# Rewriting a nanobody's contacts with YdaF, edit by edit

The target is the YdaF protein from *Weissella*.

Target sequence: MGELKTRLANLTQFESERLVMRHAVETDAADMYELFHDPEVTRWIHVPVPESVAETLEYSIRRYHLADPLGKYVLIEKASGKMIGSIDIRLTEKNASAETGYVLNHDYWGAGYMTEALKAVIRVGFEQLGLHRIESYHAPANAASGRVMQRAGMTYEGRLRDYERLPNGTFVDSNVYSILKTEYDH

Starting nanobody: QVQLVESGGGSVQAGGSLRLSCAASGYTDGIYLRAWFRQAPGKGDERVAVIRLFSGTTNYADSVKGRFTISQDNAKNTVYLQMNSLKPEDTALYYCASFTFPSPFSFTYNWGQGTQVTVSS

Predicted starting complex, target first:
């Protein structure tokens, strides 16, 4: 296991002002089902979402989050203890880089939570993991996601043509944002 | 990482049957959805069948309803497409897909390379 992967494995929890980012637990299943059952949240998910809390527990938590927790976090709102979203860190070790993606419960939009979480990932990625570059992608029509990346200090790099093949067989573009360690440090 | 390998393609006369297989290997425990797609010459891709592994619930494109059946063998990490009453219009490259955790992270699904089905009249 490389040094980056070991450091990420040791990063079991981190925080922002209002959020705890931790690995998922089985009791998160109801909140995770609520998160992904909302059509406004799932508008950009191109596969059918789980149909029940039981399916969410088995496939999203046990077989995905618990089976391989590396770099996978849920967002816990400190004030309520509720799991309100997820964010991840996916390493490309040879390049000292990572990709991050995120989702937030619809009831918590418009209060800066996602930007706060993304800034926390950027901070731990550079300060604790020793990354050189962090990147994220969004569907061009999902302007709100691009705004989160901009507010977190990331730079727009371009629109990648036919970058993703959707489950319905069509190809779509993706916008890419990134931030470098040298930019983070100033 | 999930890798998908299709088999069972070939040539058959109209009215005939074929059974396609799609074996999954690698990190397969998280797959909750499997699907069959086809790409006909000069046409876009069509999702012909989907199965939800937790419940066994299936869905089919209108073009194949009543003729095609998707099924699973969880012990072998394999899904099948039974294709009956084949028509020349069913001629296509057939390939499978798997979907792990539903998320905005569009990279949670994988594609096979495909197997050719040719139906002659």
């Amino acid at each position: 296991m490389g040094e980056l992967k070991t450091r990420l494995a040791n990063l079991t929890q981190f925080e922002s002002e209002r959020l705890v980012m931790r690995h998922a637990v089985e009791t998160d299943a109801a909140d995770m089902y609520e998160l992904f059952h909302d059509p406004e949240v799932t508008r950009w998910i191109h596969v059918p979402v789980p149909e029940s809390v039981a399916e969410t527990l088995e496939y999203s938590i046990r077989r995905y989050h618990l089976a391989d927790p590396l770099g996978k976090y849920v967002l816990i709102e400190k004030a309520s203890g509720k799991m309100i979203g997820s964010i991840d860190i996916r390493l490309t070790e040879k390049n000292a880089s990572a990709e991050t993606g995120y989702v937030l419960n619809h009831d918590y939009w418009g209060a800066g939570y996602m930007t706060e979480a993304l800034k926390a990932v950027i901070r731990v990625g550079f300060e604790q993991l020793g990354l050189h570059r962090i990147e994220s992608y969004h569907a061009p029509a999902n302007a709100a996601s691009g705004r989160v990346m901009q507010r977190a200090g990331m730079t727009y790099e371009g629109r990648l043509r036919d970058y993703e093949r959707l489950p319905n067989g069509t190809f779509v573009d993706s916008n890419v944002y990134s931030i470098l360690k040298t930019e983070y440090d100033h | 990482q999930v890798q998908l390998v299709e088999s069972g393609g070939g040539s058959v006369q109209a009215g005939g049957s074929l059974r396609l297989s799609c074996a999954a290997s690698g990190y397969t425990d998280g797959i909750y959805l499997r699907a069959w797609f086809r790409q006909a010459p000069g046409k876009g891709d069509e999702r012909v069948a989907v199965i939800r592994l937790f419940s066994g619930t299936t869905n089919y494109a209108d073009s194949v309803k009543g003729r095609f059946t998707i099924s699973q063998d969880n012990a072998k990490n394999t899904v099948y497409l039974q294709m009956n009453s084949l028509k020349p219009e069913d001629t296509a490259l057939y390939y499978c897909a798997s979907f792990t955790f539903p998320s905005p992270f569009s990279f949670t699904y994988n594609w096979g390379q495909g197997t050719q089905v040719t139906v002659s009249s």

Every structure and every effect described here comes from a prediction model rather than a measurement, and real binding may differ. Residues are numbered sequentially along each chain.

## Trial 1: I31G + F54P

Two binder loops change in the starting design, which serves as the first parent (the best design so far). In CDR1, I31 only grazes the target's Y59. In CDR2, F54 lies against the target's A54, E55, E58 and Y59. How does I31G + F54P fare against the target compared with the parent?

It is predicted to fare worse, so the parent stays. P54 keeps only Y59 from the old set, while G31 still makes just light contact, now with Y59 and R63. The likely reason is that proline, smaller and without an aromatic ring, covers less of this surface than phenylalanine.

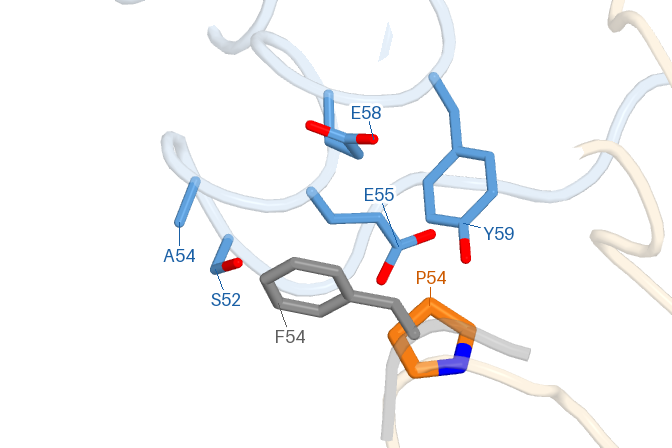
Close-up of F54P beside the target's A54, E55, E58 and Y59, with the old side chain in gray, the new one in orange and the target's residues in blue. These views use one predicted model apiece and draw its polar contacts as dashes; the text goes by what most predictions agree on, which may be fewer bonds.

## Trial 2: Y32V + F54R

Position 54 changes again, this time with Y32 in CDR1, which rests on the target's P48 and Y59. F54 still covers A54, E55, E58 and Y59. Can Y32V + F54R be ordered without worrying about losing binding?

No, binding is expected to drop sharply, and the parent is kept. The model can't place either new side chain reliably, so the contacts offer no explanation. On charge alone, an arginine near the target's E55 and E58 might have looked appealing.

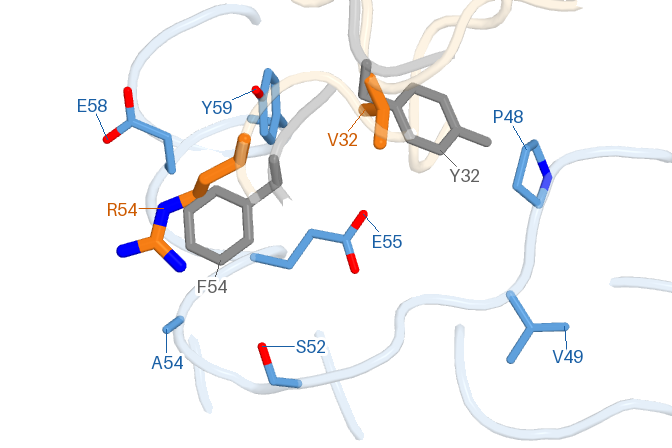
Close-up of F54R and Y32V, with the target's P48, E55, E58 and Y59 among the residues drawn.

## Trial 3: F99I + F101L

Both replacements trim aromatic rings in CDR3. F99 sits on the target's P167, and F101 on its F36 and S60. Is there reason to worry that F99I + F101L might wreck binding?

Yes, binding is predicted to worsen, and the design is set aside. I99 holds on to P167, but L101 leaves F36 and S60 and only brushes P48. Nearby, the binder's F107 picks up H46 and P48. Losing an aromatic side chain beside F36 is a plausible cause, though the two replacements can't be separated.

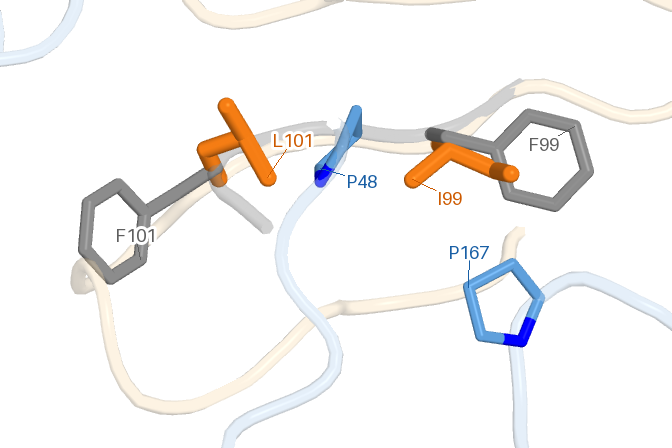
Close-up of F101L and F99I near the target's P48 and P167, with the old binder laid onto the new pose.

## Trial 4: D29Y + I31L + P102R

In CDR1, D29 makes a backbone hydrogen bond to the target's R63, and I31 grazes Y59. In CDR3, P102 lightly touches S60. What is the likely effect of D29Y + I31L + P102R?

Likely a gain in binding, so this design becomes the parent. Y29 keeps the backbone bond and adds packing on R63 and A67, while L31 still only grazes Y59. R102 forms a salt bridge with the target's E99, despite sitting near the like-charged R90, and a backbone hydrogen bond to Y64. That salt bridge may well contribute, since proline has no charge to offer E99.

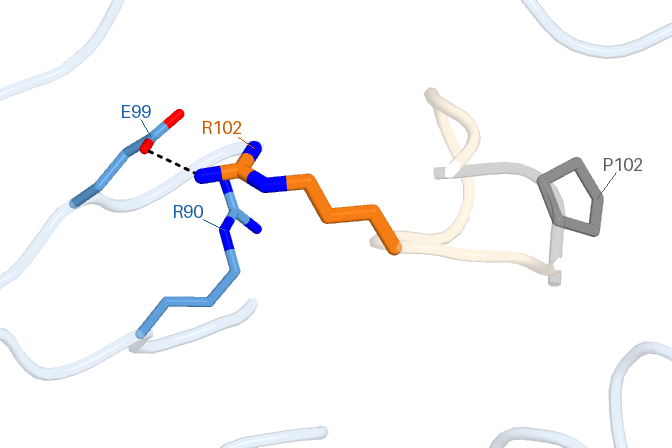
Close-up of P102R with the target's R90 and E99, with the old binder laid onto the new pose.

## Trial 5: Y32L + L33F + S103D

In the new parent, Y32 packs against the target's P48, E55 and Y59 and hydrogen-bonds to E55. Its neighbor L33 rests on P48, and S103 in CDR3 makes light contact with Y64, D88 and R90. How does Y32L + L33F + S103D fare against the parent?

It is modelled as far worse, and the parent stands. L32 keeps the packing but not the hydrogen bond, and F33 stays on P48. D103 gains a backbone hydrogen bond to Y64, yet lies close to the target's D88. Two negative charges so near each other probably repel, which may be part of the loss.

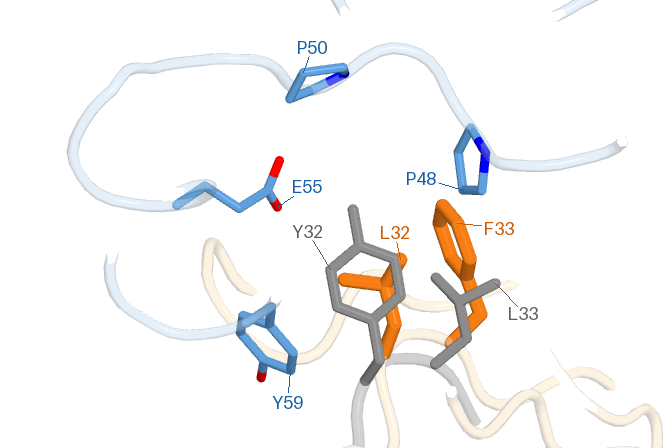
Close-up of Y32L and L33F with the target's P48, P50, E55 and Y59.

## Trial 6: L31I + T57S

L31 goes back to the isoleucine of the starting design, still beside the target's Y59. In CDR2, T57 packs on the target's E51 and hydrogen-bonds to it. Can L31I + T57S be ordered without worrying about losing binding?

Yes, binding should improve, and the pair carries forward. The contacts don't explain why: I31 grazes Y59 just as leucine did, and S57 now touches E51 only lightly, without the hydrogen bond.

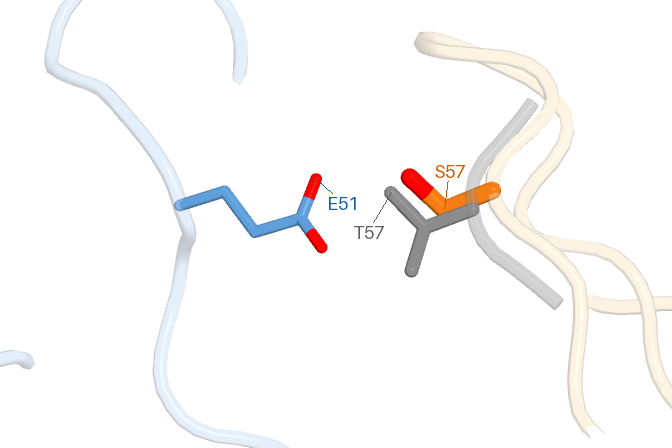
Close-up of T57S beside the target's E51.

## Trial 7: G30R + F105V + F107L

G30 in CDR1 barely meets the target's R63. In CDR3, F105 packs on I45, G101, Y102 and V103, and F107 on V47, P48 and P167. Might G30R + F105V + F107L wreck binding?

No, the model expects it to enhance binding, and all three replacements enter the parent. R30's side chain hydrogen-bonds to the backbone of R63 and packs there, though it also nears the like-charged K72. V105 keeps I45 and pairs backbone to backbone with H46, while L107 keeps all three of its contacts. P104 also shifts toward S86, I87 and D88. One likely contributor is R30's reach, since glycine has no side chain to extend.

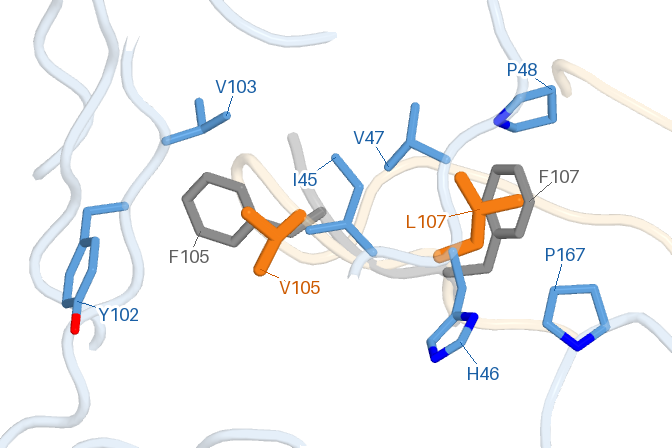
Close-up of F105V and F107L among target residues including I45, H46, V47, P48 and P167.

## Trial 8: F54I + R102I

F54 still covers the target's A54, E55, E58 and Y59, and R102 holds its salt bridge with E99. What is the likely effect of F54I + R102I?

Likely a large loss in binding, so neither replacement is kept. I54 retains E58 and Y59 and adds a backbone hydrogen bond to Y59, but gives up A54 and E55. I102 merely grazes Y64 and R90. An uncharged isoleucine can't replace the salt bridge to E99, a probable part of the cost.

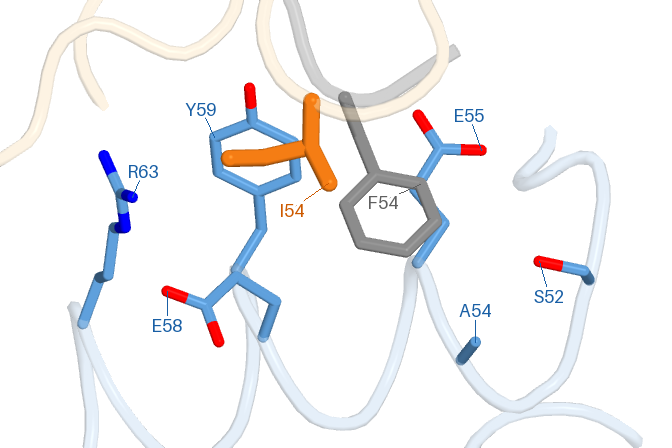
Close-up of F54I with the target's A54, E55, E58 and Y59 among the residues drawn.

## Trial 9: Y29E + Y32L + V105S

Y29 packs on the target's R63 and holds it with a backbone hydrogen bond. Y32 packs on P48, E55 and Y59. V105 sits on I45 and pairs with H46 through the backbone. How does Y29E + Y32L + V105S compare with the parent?

It is predicted to fare worse, and the parent is unchanged. E29 keeps the backbone bond but loses the packing, L32 lets go of E55, and S105 keeps both its contacts. A polar serine is probably a poorer match for the greasy I45 than valine, though any of the three could matter.

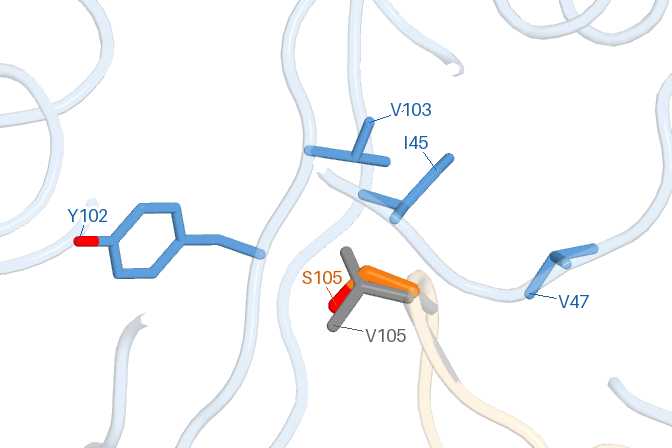
Close-up of V105S with the target's I45, V47, Y102 and V103.

## Trial 10: Y29I + P104M

Y29 has the same R63 contacts as before. P104, at the tip side of CDR3, packs on the target's S86, I87, D88 and G101. Can Y29I + P104M be ordered without worrying about losing binding?

No, binding likely drops, and the parent remains. I29 keeps both the packing and the backbone bond to R63. M104 swaps its whole set of neighbors for F36, Y64 and H65. The longer methionine may cost more by leaving its old site than it earns at the new one.

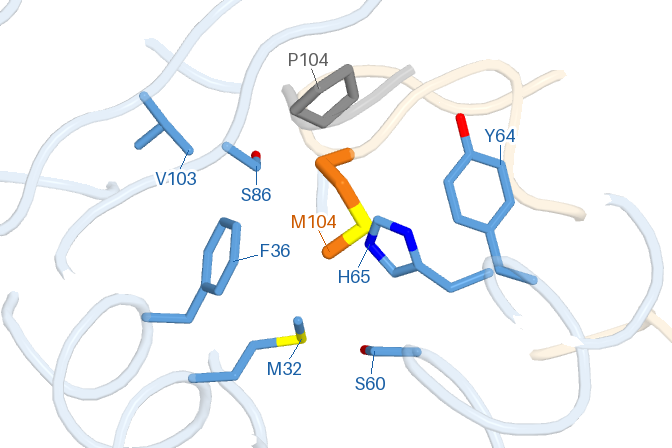
Close-up of P104M with the target's F36, Y64, H65 and S86 among the residues drawn.

## Trial 11: F54Y + L107K

F54 keeps its four target neighbors, A54, E55, E58 and Y59, and L107 packs on V47, P48 and P167. Is F54Y + L107K a worry for binding?

Yes, binding is predicted to worsen, and the parent holds. Y54 touches the same four residues as phenylalanine did. K107 abandons its patch for the target's Y163, and R102 loses its salt bridge with E99. A charged lysine probably suits the largely hydrophobic patch around V47 and P48 poorly.

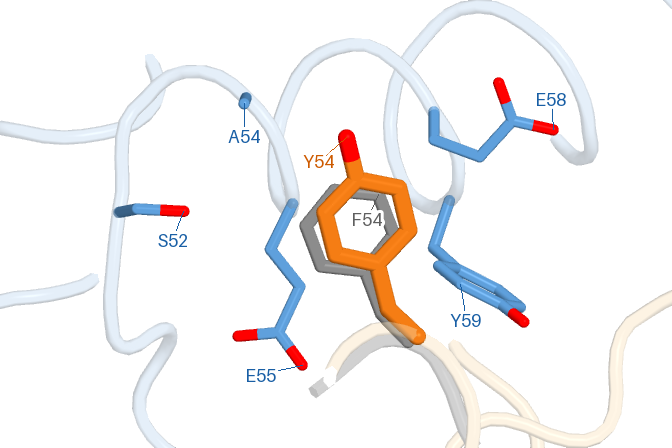
Close-up of F54Y with the target's A54, E55, E58 and Y59.

## Trial 12: Y27A + S103L

Y27, at the start of CDR1, just touches the target's A67. S103 lightly meets Y64, D88 and R90. What is the likely effect of Y27A + S103L?

Likely a large loss in binding, so the parent stays. L103 actually gains packing on F36 and Y64, plus a backbone hydrogen bond to Y64. A27 has no steady contact, and both Y29 and R30 lose their packing on R63. That weakened hold on R63 is a possible cause, but neither replacement can be blamed alone.

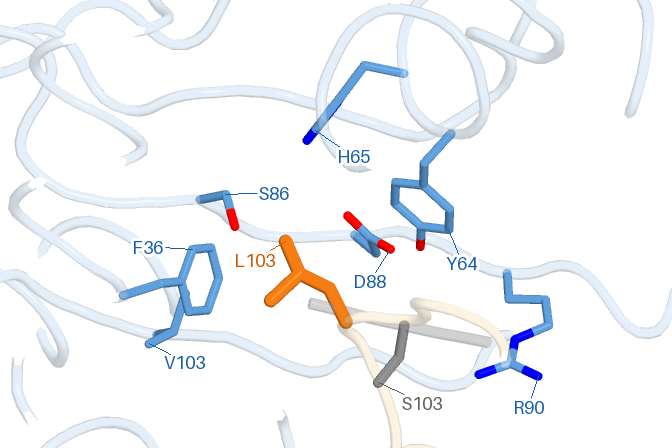
Close-up of S103L with the target's F36, Y64, D88 and R90 among the residues drawn.

## Trial 13: Y29R + Y32W

Y29 still packs on the target's R63, and Y32 on P48, E55 and Y59. How does Y29R + Y32W fare against the parent?

It is expected to fare worse, and is not adopted. W32 adds V47 and a hydrogen bond to E55. R29 keeps only the backbone bond to R63, and R30 loses its packing there too. Placing another positive charge near R63 may explain some of the loss.

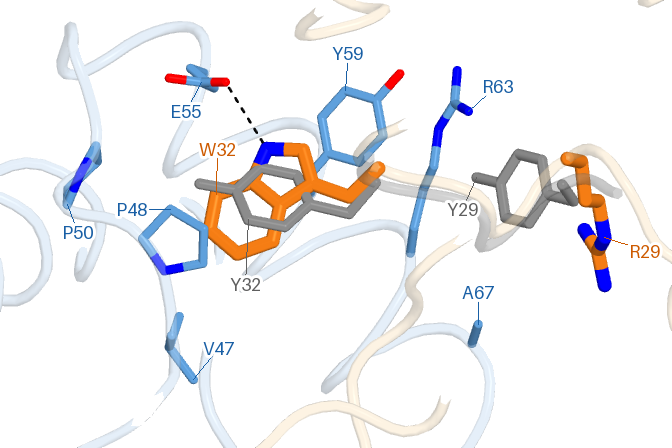
Close-up of Y32W and Y29R with target residues including P48, E55, Y59 and R63.

## Trial 14: Y32L + L53T

Y32 is in the same place, on the target's P48, E55 and Y59. In CDR2, L53 only grazes Y59. Can Y32L + L53T be ordered without worrying about losing binding?

Yes, binding should improve, and this design becomes the parent. L32 moves onto Y59 and R63, with a backbone hydrogen bond to Y59. T53 makes a backbone hydrogen bond to Y59 and a side-chain one to R63. I31 gains a backbone bond to R63, while Y29 loses its own. Threonine's polar group likely helps, since leucine's side chain can't hydrogen-bond.

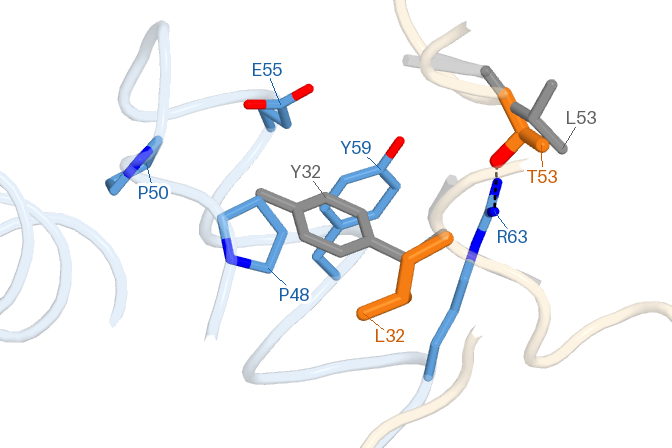
Close-up of Y32L and L53T with the target's P48, E55, Y59 and R63 among the residues drawn.

## Trial 15: R30E + T53S + S103L

R30 now packs on the target's A67 near K72, T53 bonds to Y59 and R63, and S103 makes its usual light contacts with Y64, D88 and R90. Might R30E + T53S + S103L wreck binding?

Yes, binding is predicted to fall sharply, and the parent is retained. E30 packs on R63, S53 keeps only packing on Y59, and L103 moves to G101, Y102 and V103 with a backbone bond to R90. The whole binder shifts, so the loss can't be pinned on one replacement; the missing hydrogen bonds from position 53 may contribute.

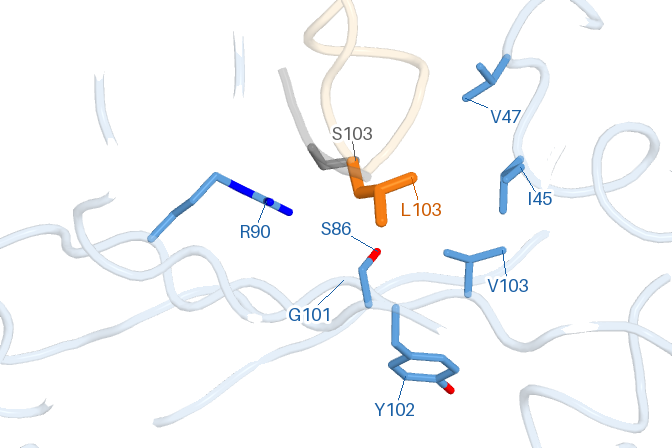
Close-up of S103L with target residues including R90, G101, Y102 and V103.

## The best design

The best design overall is the one from trial 14, predicted to bind far better than the start. It carries D29Y, G30R, Y32L, L53T, T57S, P102R, F105V and F107L.

Final sequence: QVQLVESGGGSVQAGGSLRLSCAASGYTYRILLRAWFRQAPGKGDERVAVIRTFSGSTNYADSVKGRFTISQDNAKNTVYLQMNSLKPEDTALYYCASFTFRSPVSLTYNWGQGTQVTVSS

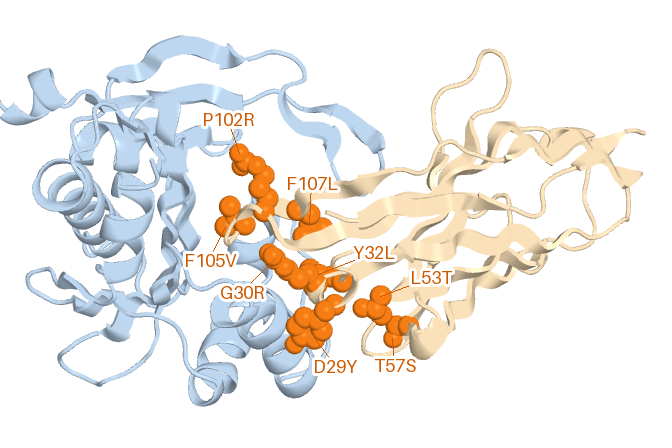
The whole final complex, with the target in pale blue, the binder in pale orange and the side chains that differ from the start as orange spheres.

## What this target wants from a binder

The predictions favor a broad hydrophobic footprint pinned by a few charged and polar contacts. Since replacements always came in groups, each lesson is a tendency, not a proof.

At binder position 54, phenylalanine suits the helix surface around the target's A54, E55, E58 and Y59. Proline, arginine, isoleucine and tyrosine all appeared in losing sets, although tyrosine kept the same contacts. In CDR3, the predictions favor phenylalanine at 99 and 101, proline at 104, and medium-sized hydrophobics at 105 and 107, facing I45, V47, P48 and P167. Serine at 105 and lysine at 107 both came with losses.

For charge, arginine at 102 can reach the target's E99, and the unvaried R52 forms salt bridges with E51 and E55, as D45 does with R165. In CDR1, tyrosine at 29 and arginine at 30 belong to the best design, while threonine at 53 offers hydrogen bonds to Y59 and R63. Position 32 depends on its surroundings: leucine sat in two losing sets before joining a winning one with T53.

The clearest caution concerns position 103. Aspartate once and leucine twice all came with large predicted losses, even where leucine gained contacts, so the small serine looks best left alone. More contact, by itself, is no guarantee of a better prediction.